# Designing a minibinder for an AsnC/Lrp domain protein

The target is a transcription regulator AsnC/Lrp ligand binding domain-containing protein from Sphingomonadales.

Target sequence: MYRLFILAKCDLGYAEEVGEKVSELEDVSEVYSVTGEYDLLIKVNFDDLQSISDFVQDRLHRVPHLKETQTMMSFRVYGEDIGDFVN

Starting binder: DDEDKERAKEYQERIRELQRAIQKILRFFDKMGRQGDDSEDSKELRERLDEELEKLVEELEEVREEFREFKEEIKSQ

All structures and binding effects here are computed predictions, not experimental measurements.

## Trial 1

Should I expect V57R + E61M to leave binding to the target intact, or change it?

Prediction: Change it, for the worse. On binder helix 2, V57 nestles against target Y2, L49 and M73. Arginine loses L49, and its charge probably suits this hydrophobic patch poorly. M61 reaches target F75, but the starting design remains the incumbent, the best so far.

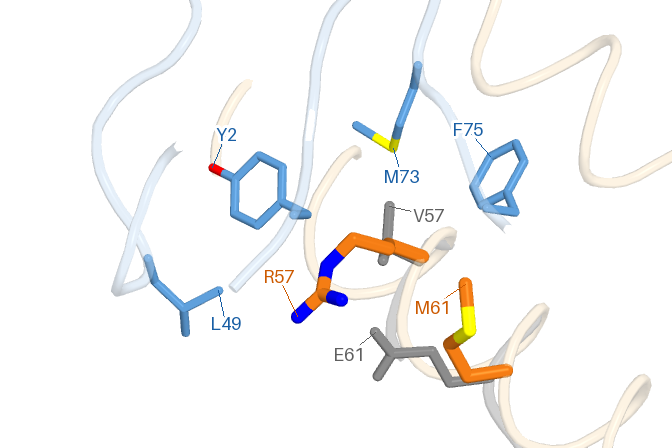
V57R + E61M near target Y2, L49, M73 and F75, with old side chains gray, new ones orange and target residues blue. Here and below, any dashes link polar atoms that lie close in one sampled model; the description keeps to bonds found in a majority of the models.

## Trial 2

Does binding survive I22N + D30P intact?

Prediction: No, it weakens greatly. On binder helix 1, I22 rests on target F75, while D30 hydrogen-bonds to target strand residues T69 and T71. The variant cannot be placed reliably, so its contacts are unknown. Proline cannot supply those bonds and may distort the helix, while asparagine is a less natural partner for an aromatic ring.

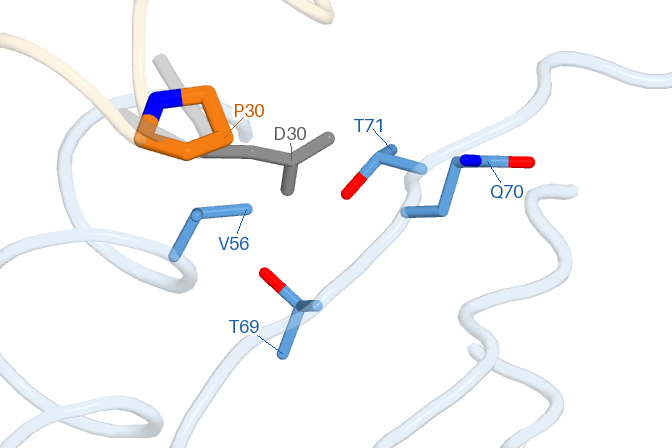
D30P, overlaid on the incumbent's pose, beside target T69, Q70 and T71.

## Trial 3

Does Q23R + L26V cost us anything in binding to the target?

Prediction: Yes, a great deal. On helix 1, Q23 hydrogen-bonds to the backbone of target T71, whereas arginine finds no lasting partner. L26 spans target T71, M72 and M73, but the shorter valine reaches only T71. Either mutation could loosen the hold on this strand.

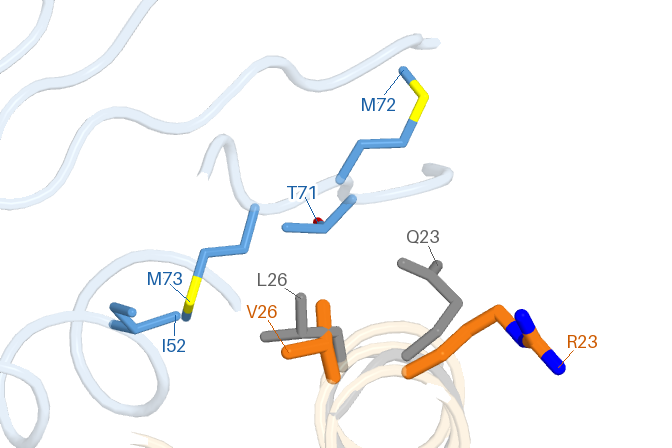
Q23R + L26V beside target T71, M72 and M73.

## Trial 4

Should I expect Q23R + L53Q to preserve binding, or change it?

Prediction: Change it, much for the worse. R23 again gives up the bond to target T71. On helix 2, L53 only grazes target L49 and I52, and glutamine settles against target M73 instead. Both large setbacks with Q23R suggest that the backbone bond matters, though neither isolates it.

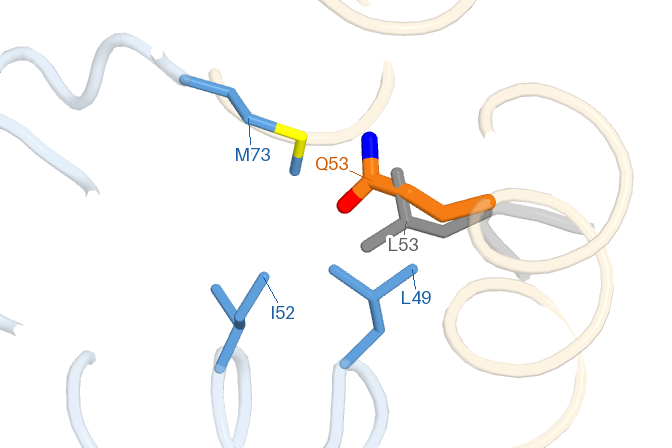
L53Q among target L49, I52 and M73.

## Trial 5

Does binding survive F29E + R64E intact?

Prediction: No, it weakens. On helix 1, E29 keeps the contact F29 makes with target S53 and adds a hydrogen bond to target Q57. On helix 2, E64 forms a salt bridge with target R76, which R64 merely brushes. These gains do not explain the decline; losing the aromatic surface of F29 may outweigh them.

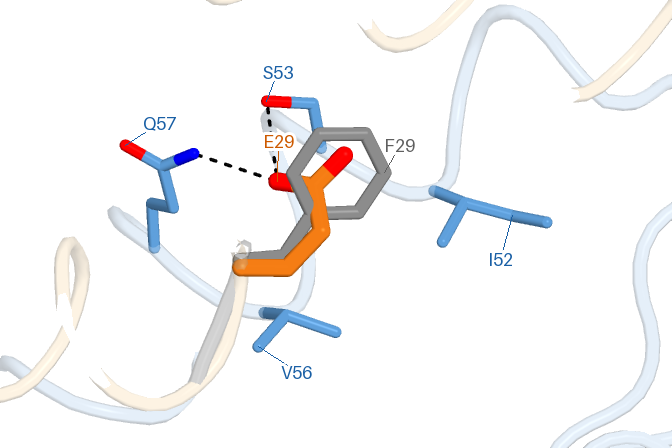
F29E near target I52, S53, V56 and Q57.

## Trial 6

Does R34E + E62A cost us any binding?

Prediction: No, it gains binding. Near the end of helix 1, R34 forms a salt bridge with target E68. Glutamate instead lies against target H61 and E68 and hydrogen-bonds to the backbone of target T69. Binder position 62 has no stable contact before or after, so E34 is the likelier contributor, though it is not tested alone. Both mutations carry forward in the new incumbent.

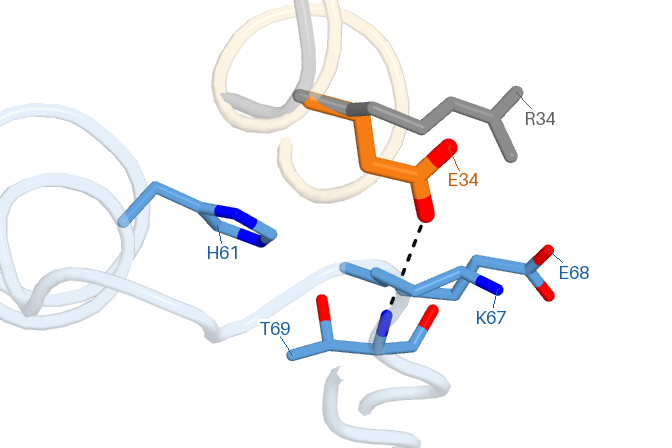
R34E beside target H61, K67, E68 and T69.

## Trial 7

Should I expect D30P + D38E to leave binding intact, or change it?

Prediction: Change it, sharply for the worse. In the incumbent, loop residue D38 hardly reaches target R62, while D30 bonds to target T69 and T71. As in trial 2, no dependable bound structure emerges, which makes the shared proline the main suspect.

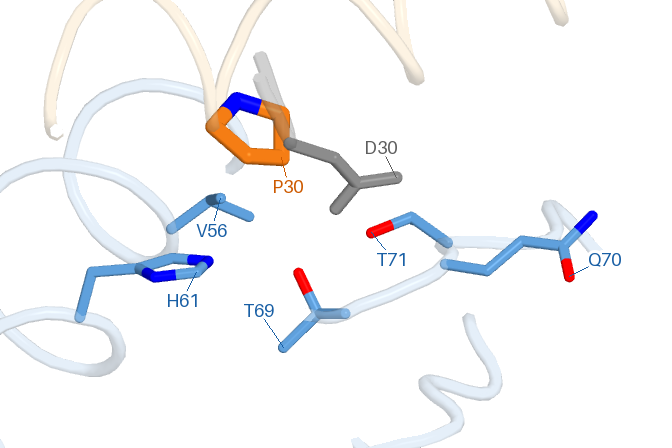
D30P near target H61, T69, Q70 and T71.

## Trial 8

Does binding survive Q19A + R46K intact?

Prediction: Yes, essentially intact. On helix 2, lysine keeps the salt bridges of R46 to target D54 and D58, though not its hydrogen bond to target Q57. Positive charge may therefore be the main requirement. On helix 1, A19 sits against target F75, which Q19 only skims. Neither mutation is kept.

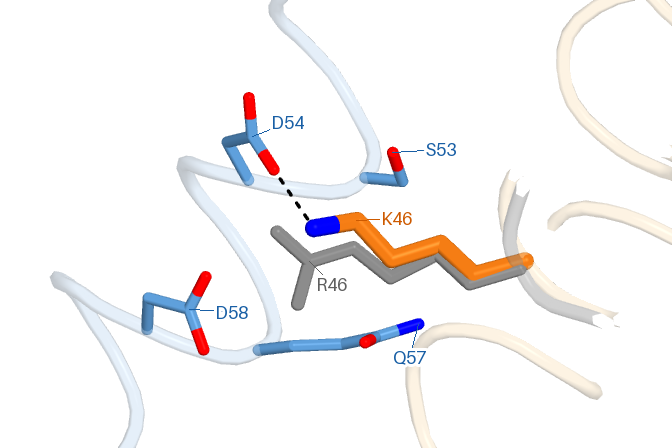
R46K facing target S53, D54, Q57 and D58.

## Trial 9

Does R46Y + E54Q cost us anything in binding?

Prediction: Yes, some binding is lost. Y46 still touches target Q57, but a neutral ring cannot form the salt bridges to target D54 and D58. Further along helix 2, Q54 gives up the packing of E54 against target L49 and its hydrogen bond to target Q50. Both losses plausibly contribute.

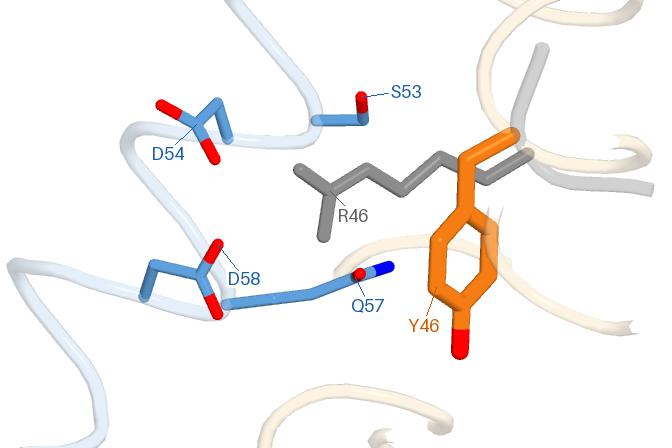
R46Y facing target S53, D54, Q57 and D58.

## Trial 10

Should I expect L53Q + L60F to leave binding as it is, or change it?

Prediction: Change it, for the worse. Binder position 53 stays marginal, with glutamine just brushing target M73. On helix 2, F60 meets target F75 as leucine does, but binder I22 loses its hold there. The larger ring may crowd that site, or glutamine may disturb hydrophobic packing within the binder.

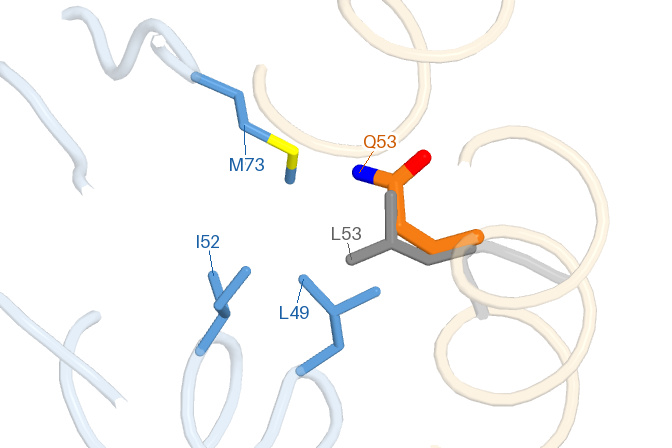
L53Q near target L49, I52 and M73.

## Trial 11

Does binding survive L26F + E34P intact?

Prediction: No, it weakens severely. F26 trades target M72 for I52, and P34 retains only target H61, losing the backbone bond to T69. Binder R46 also loses its hydrogen bond to target Q57, suggesting that the added bulk or the proline shifts the wider interface.

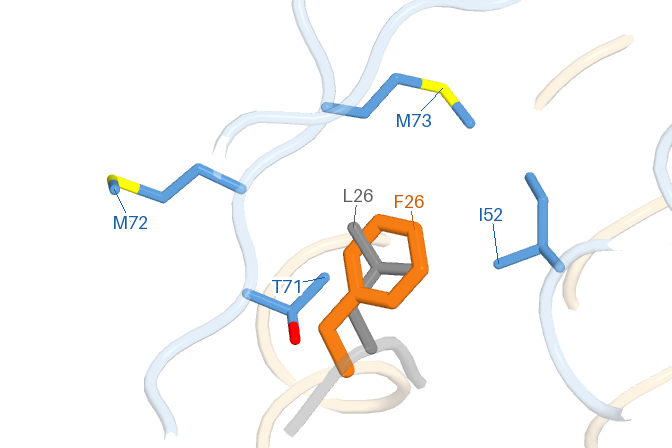
L26F among target I52, T71, M72 and M73.

## Trial 12

Does D50N + R64I cost us anything in binding to the target?

Prediction: No, it gains binding. On helix 2, N50 preserves the contacts of D50 with target Q50 and S53. R64 bonds to the backbone of target F75 but puts its positive charge near target R76. Isoleucine instead packs against target F75 and V77, and binder I15 and F67 join it on V77. Replacing repulsion with hydrophobic contact probably helps, though N50 may contribute too. Both mutations enter the incumbent.

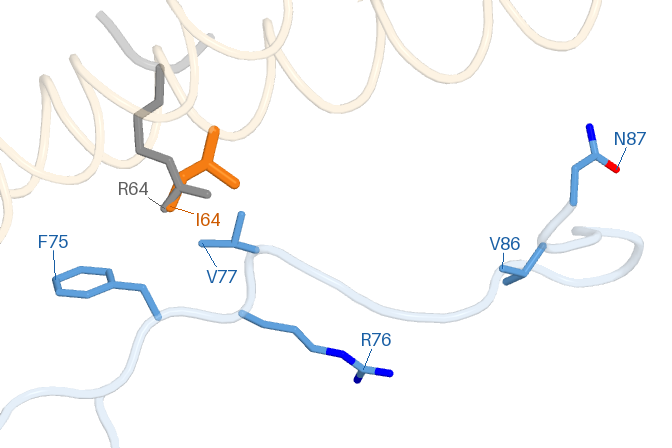
R64I beside target F75, R76 and V77.

## Trial 13

Should I expect L60I + R68K to leave binding intact, or change it?

Prediction: Leave it about the same. I60 covers target F75 as leucine does, consistent with their similar size and chemistry. Late in helix 2, where R68 has no regular partner, lysine bonds to the backbone of target R76, touches V77 and forms a salt bridge with D81. Binder V57 loses target F75. The incumbent stays.

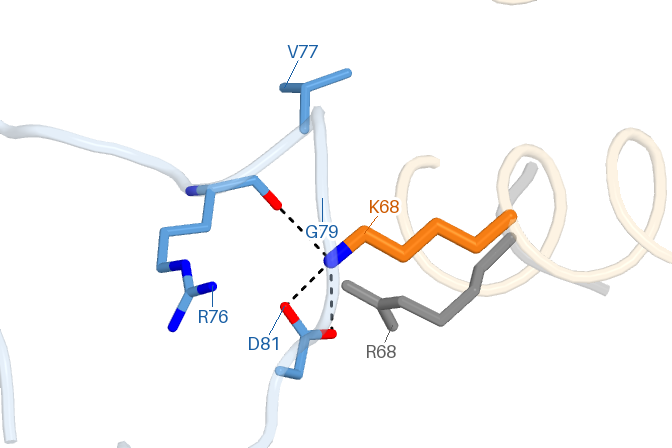
R68K near target R76, V77 and D81.

## Trial 14

Does binding survive D1S + R68K intact?

Prediction: Yes, with little change. The binder's first residue makes no persistent contact in either form. K68 again reaches target R76 and V77 without a clear benefit, perhaps because contacts with this loop come at a cost in flexibility. Neither mutation is kept.

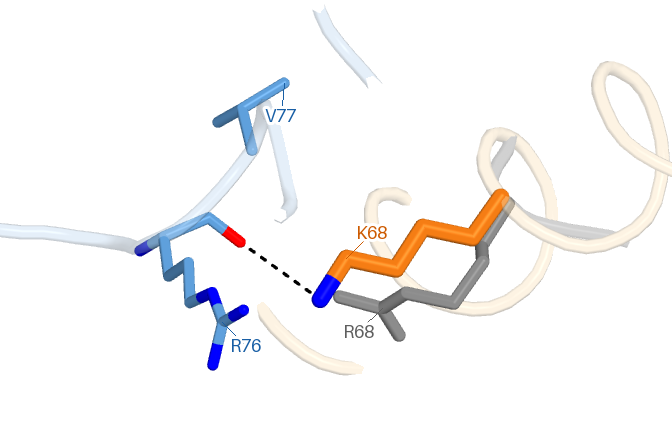
R68K beside target R76 and V77.

## Trial 15

Does Q12E + Q35S cost us any binding?

Prediction: No appreciable cost; binding holds. On helix 1, position 12 only skims target Y78 as either glutamine or glutamate, and neither Q35 nor S35 engages the target consistently. These peripheral sites seem to tolerate polar swaps. The incumbent is unchanged.

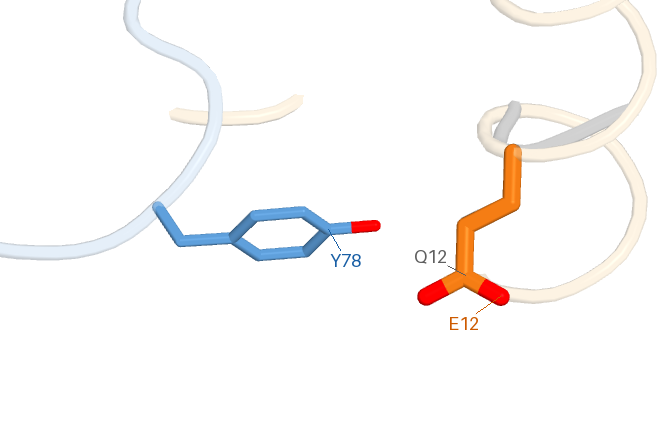
Q12E beside target Y78.

## Trial 16

Should I expect D38N + L60K to preserve binding, or change it?

Prediction: Change it, for the worse. N38 removes a negative charge near target D58, which ought to help. K60 still touches target F75, but binder I64 loses target F75 and V77, and binder I15 also leaves V77. The lysine's charge probably unsettles this hydrophobic cluster.

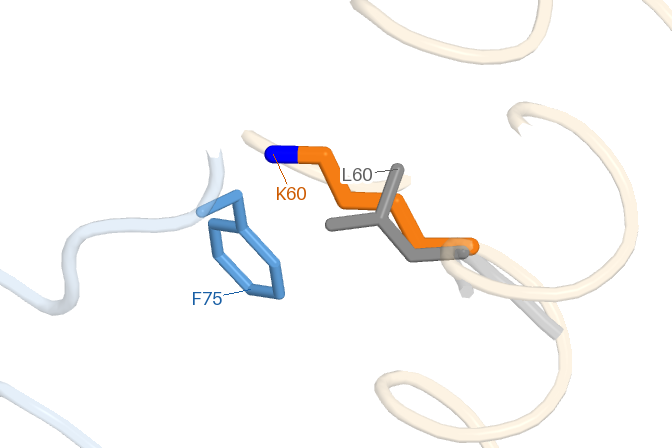
L60K against target F75.

## Trial 17

Does binding survive E34H + E54K intact?

Prediction: No, it weakens. H34 shifts to target K67, giving up the contacts of E34 with target H61, E68 and the T69 backbone. K54 keeps the packing of E54 against target L49. The contacts point to position 34, but the charge reversal at 54 may also matter.

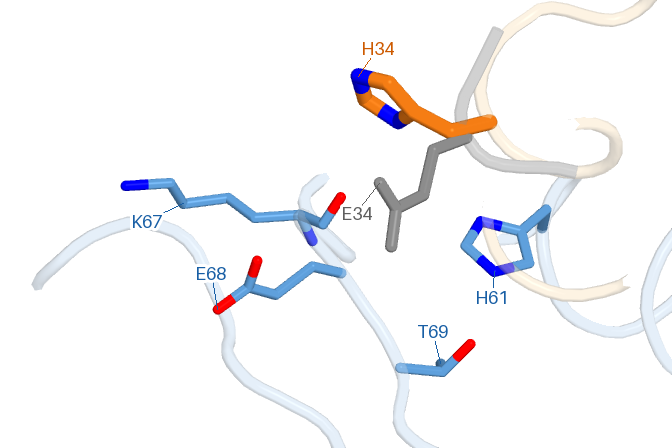
E34H near target H61, K67, E68 and T69.

## What this target wants from a binder

The best design by predicted binding is the incumbent from trial 12, which carries R34E + D50N + E62A + R64I. It improves on the start, and its interface is modelled with confidence.

Final binder: DDEDKERAKEYQERIRELQRAIQKILRFFDKMGEQGDDSEDSKELRERLNEELEKLVEELEAVIEEFREFKEEIKSQ

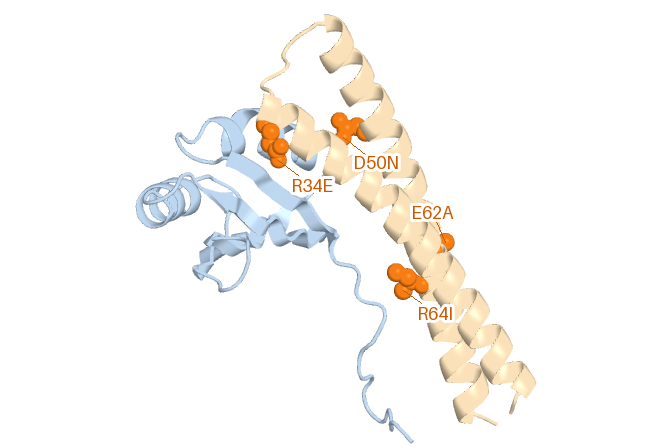
The final complex, with the target pale blue, the binder pale orange and the mutated side chains as orange spheres.

Along the target strand from T69 to M73, the predictions favor hydrogen-bonding side chains that reach the backbone, namely binder Q23, D30 and E34, with leucine at 26. Against the target helix, they favor keeping binder F29, arginine or lysine at 46 to meet target D54 and D58, and asparagine or aspartate at 50 to bond to target S53.

Around target L49, M73, F75 and V77, they favor a hydrophobic binder surface: I15, I22, V57, leucine or isoleucine at 60, I64 and F67. Extra contacts from binder position 68 bring no clear predicted gain.

The predictions disfavor designs with proline at binder position 30 or 34, arginine at 23, a smaller or larger residue at 26, glutamine at 53, tyrosine at 46, or charge at 29, 57 or 60. Since every trial pairs two mutations, each single-position preference remains an inference.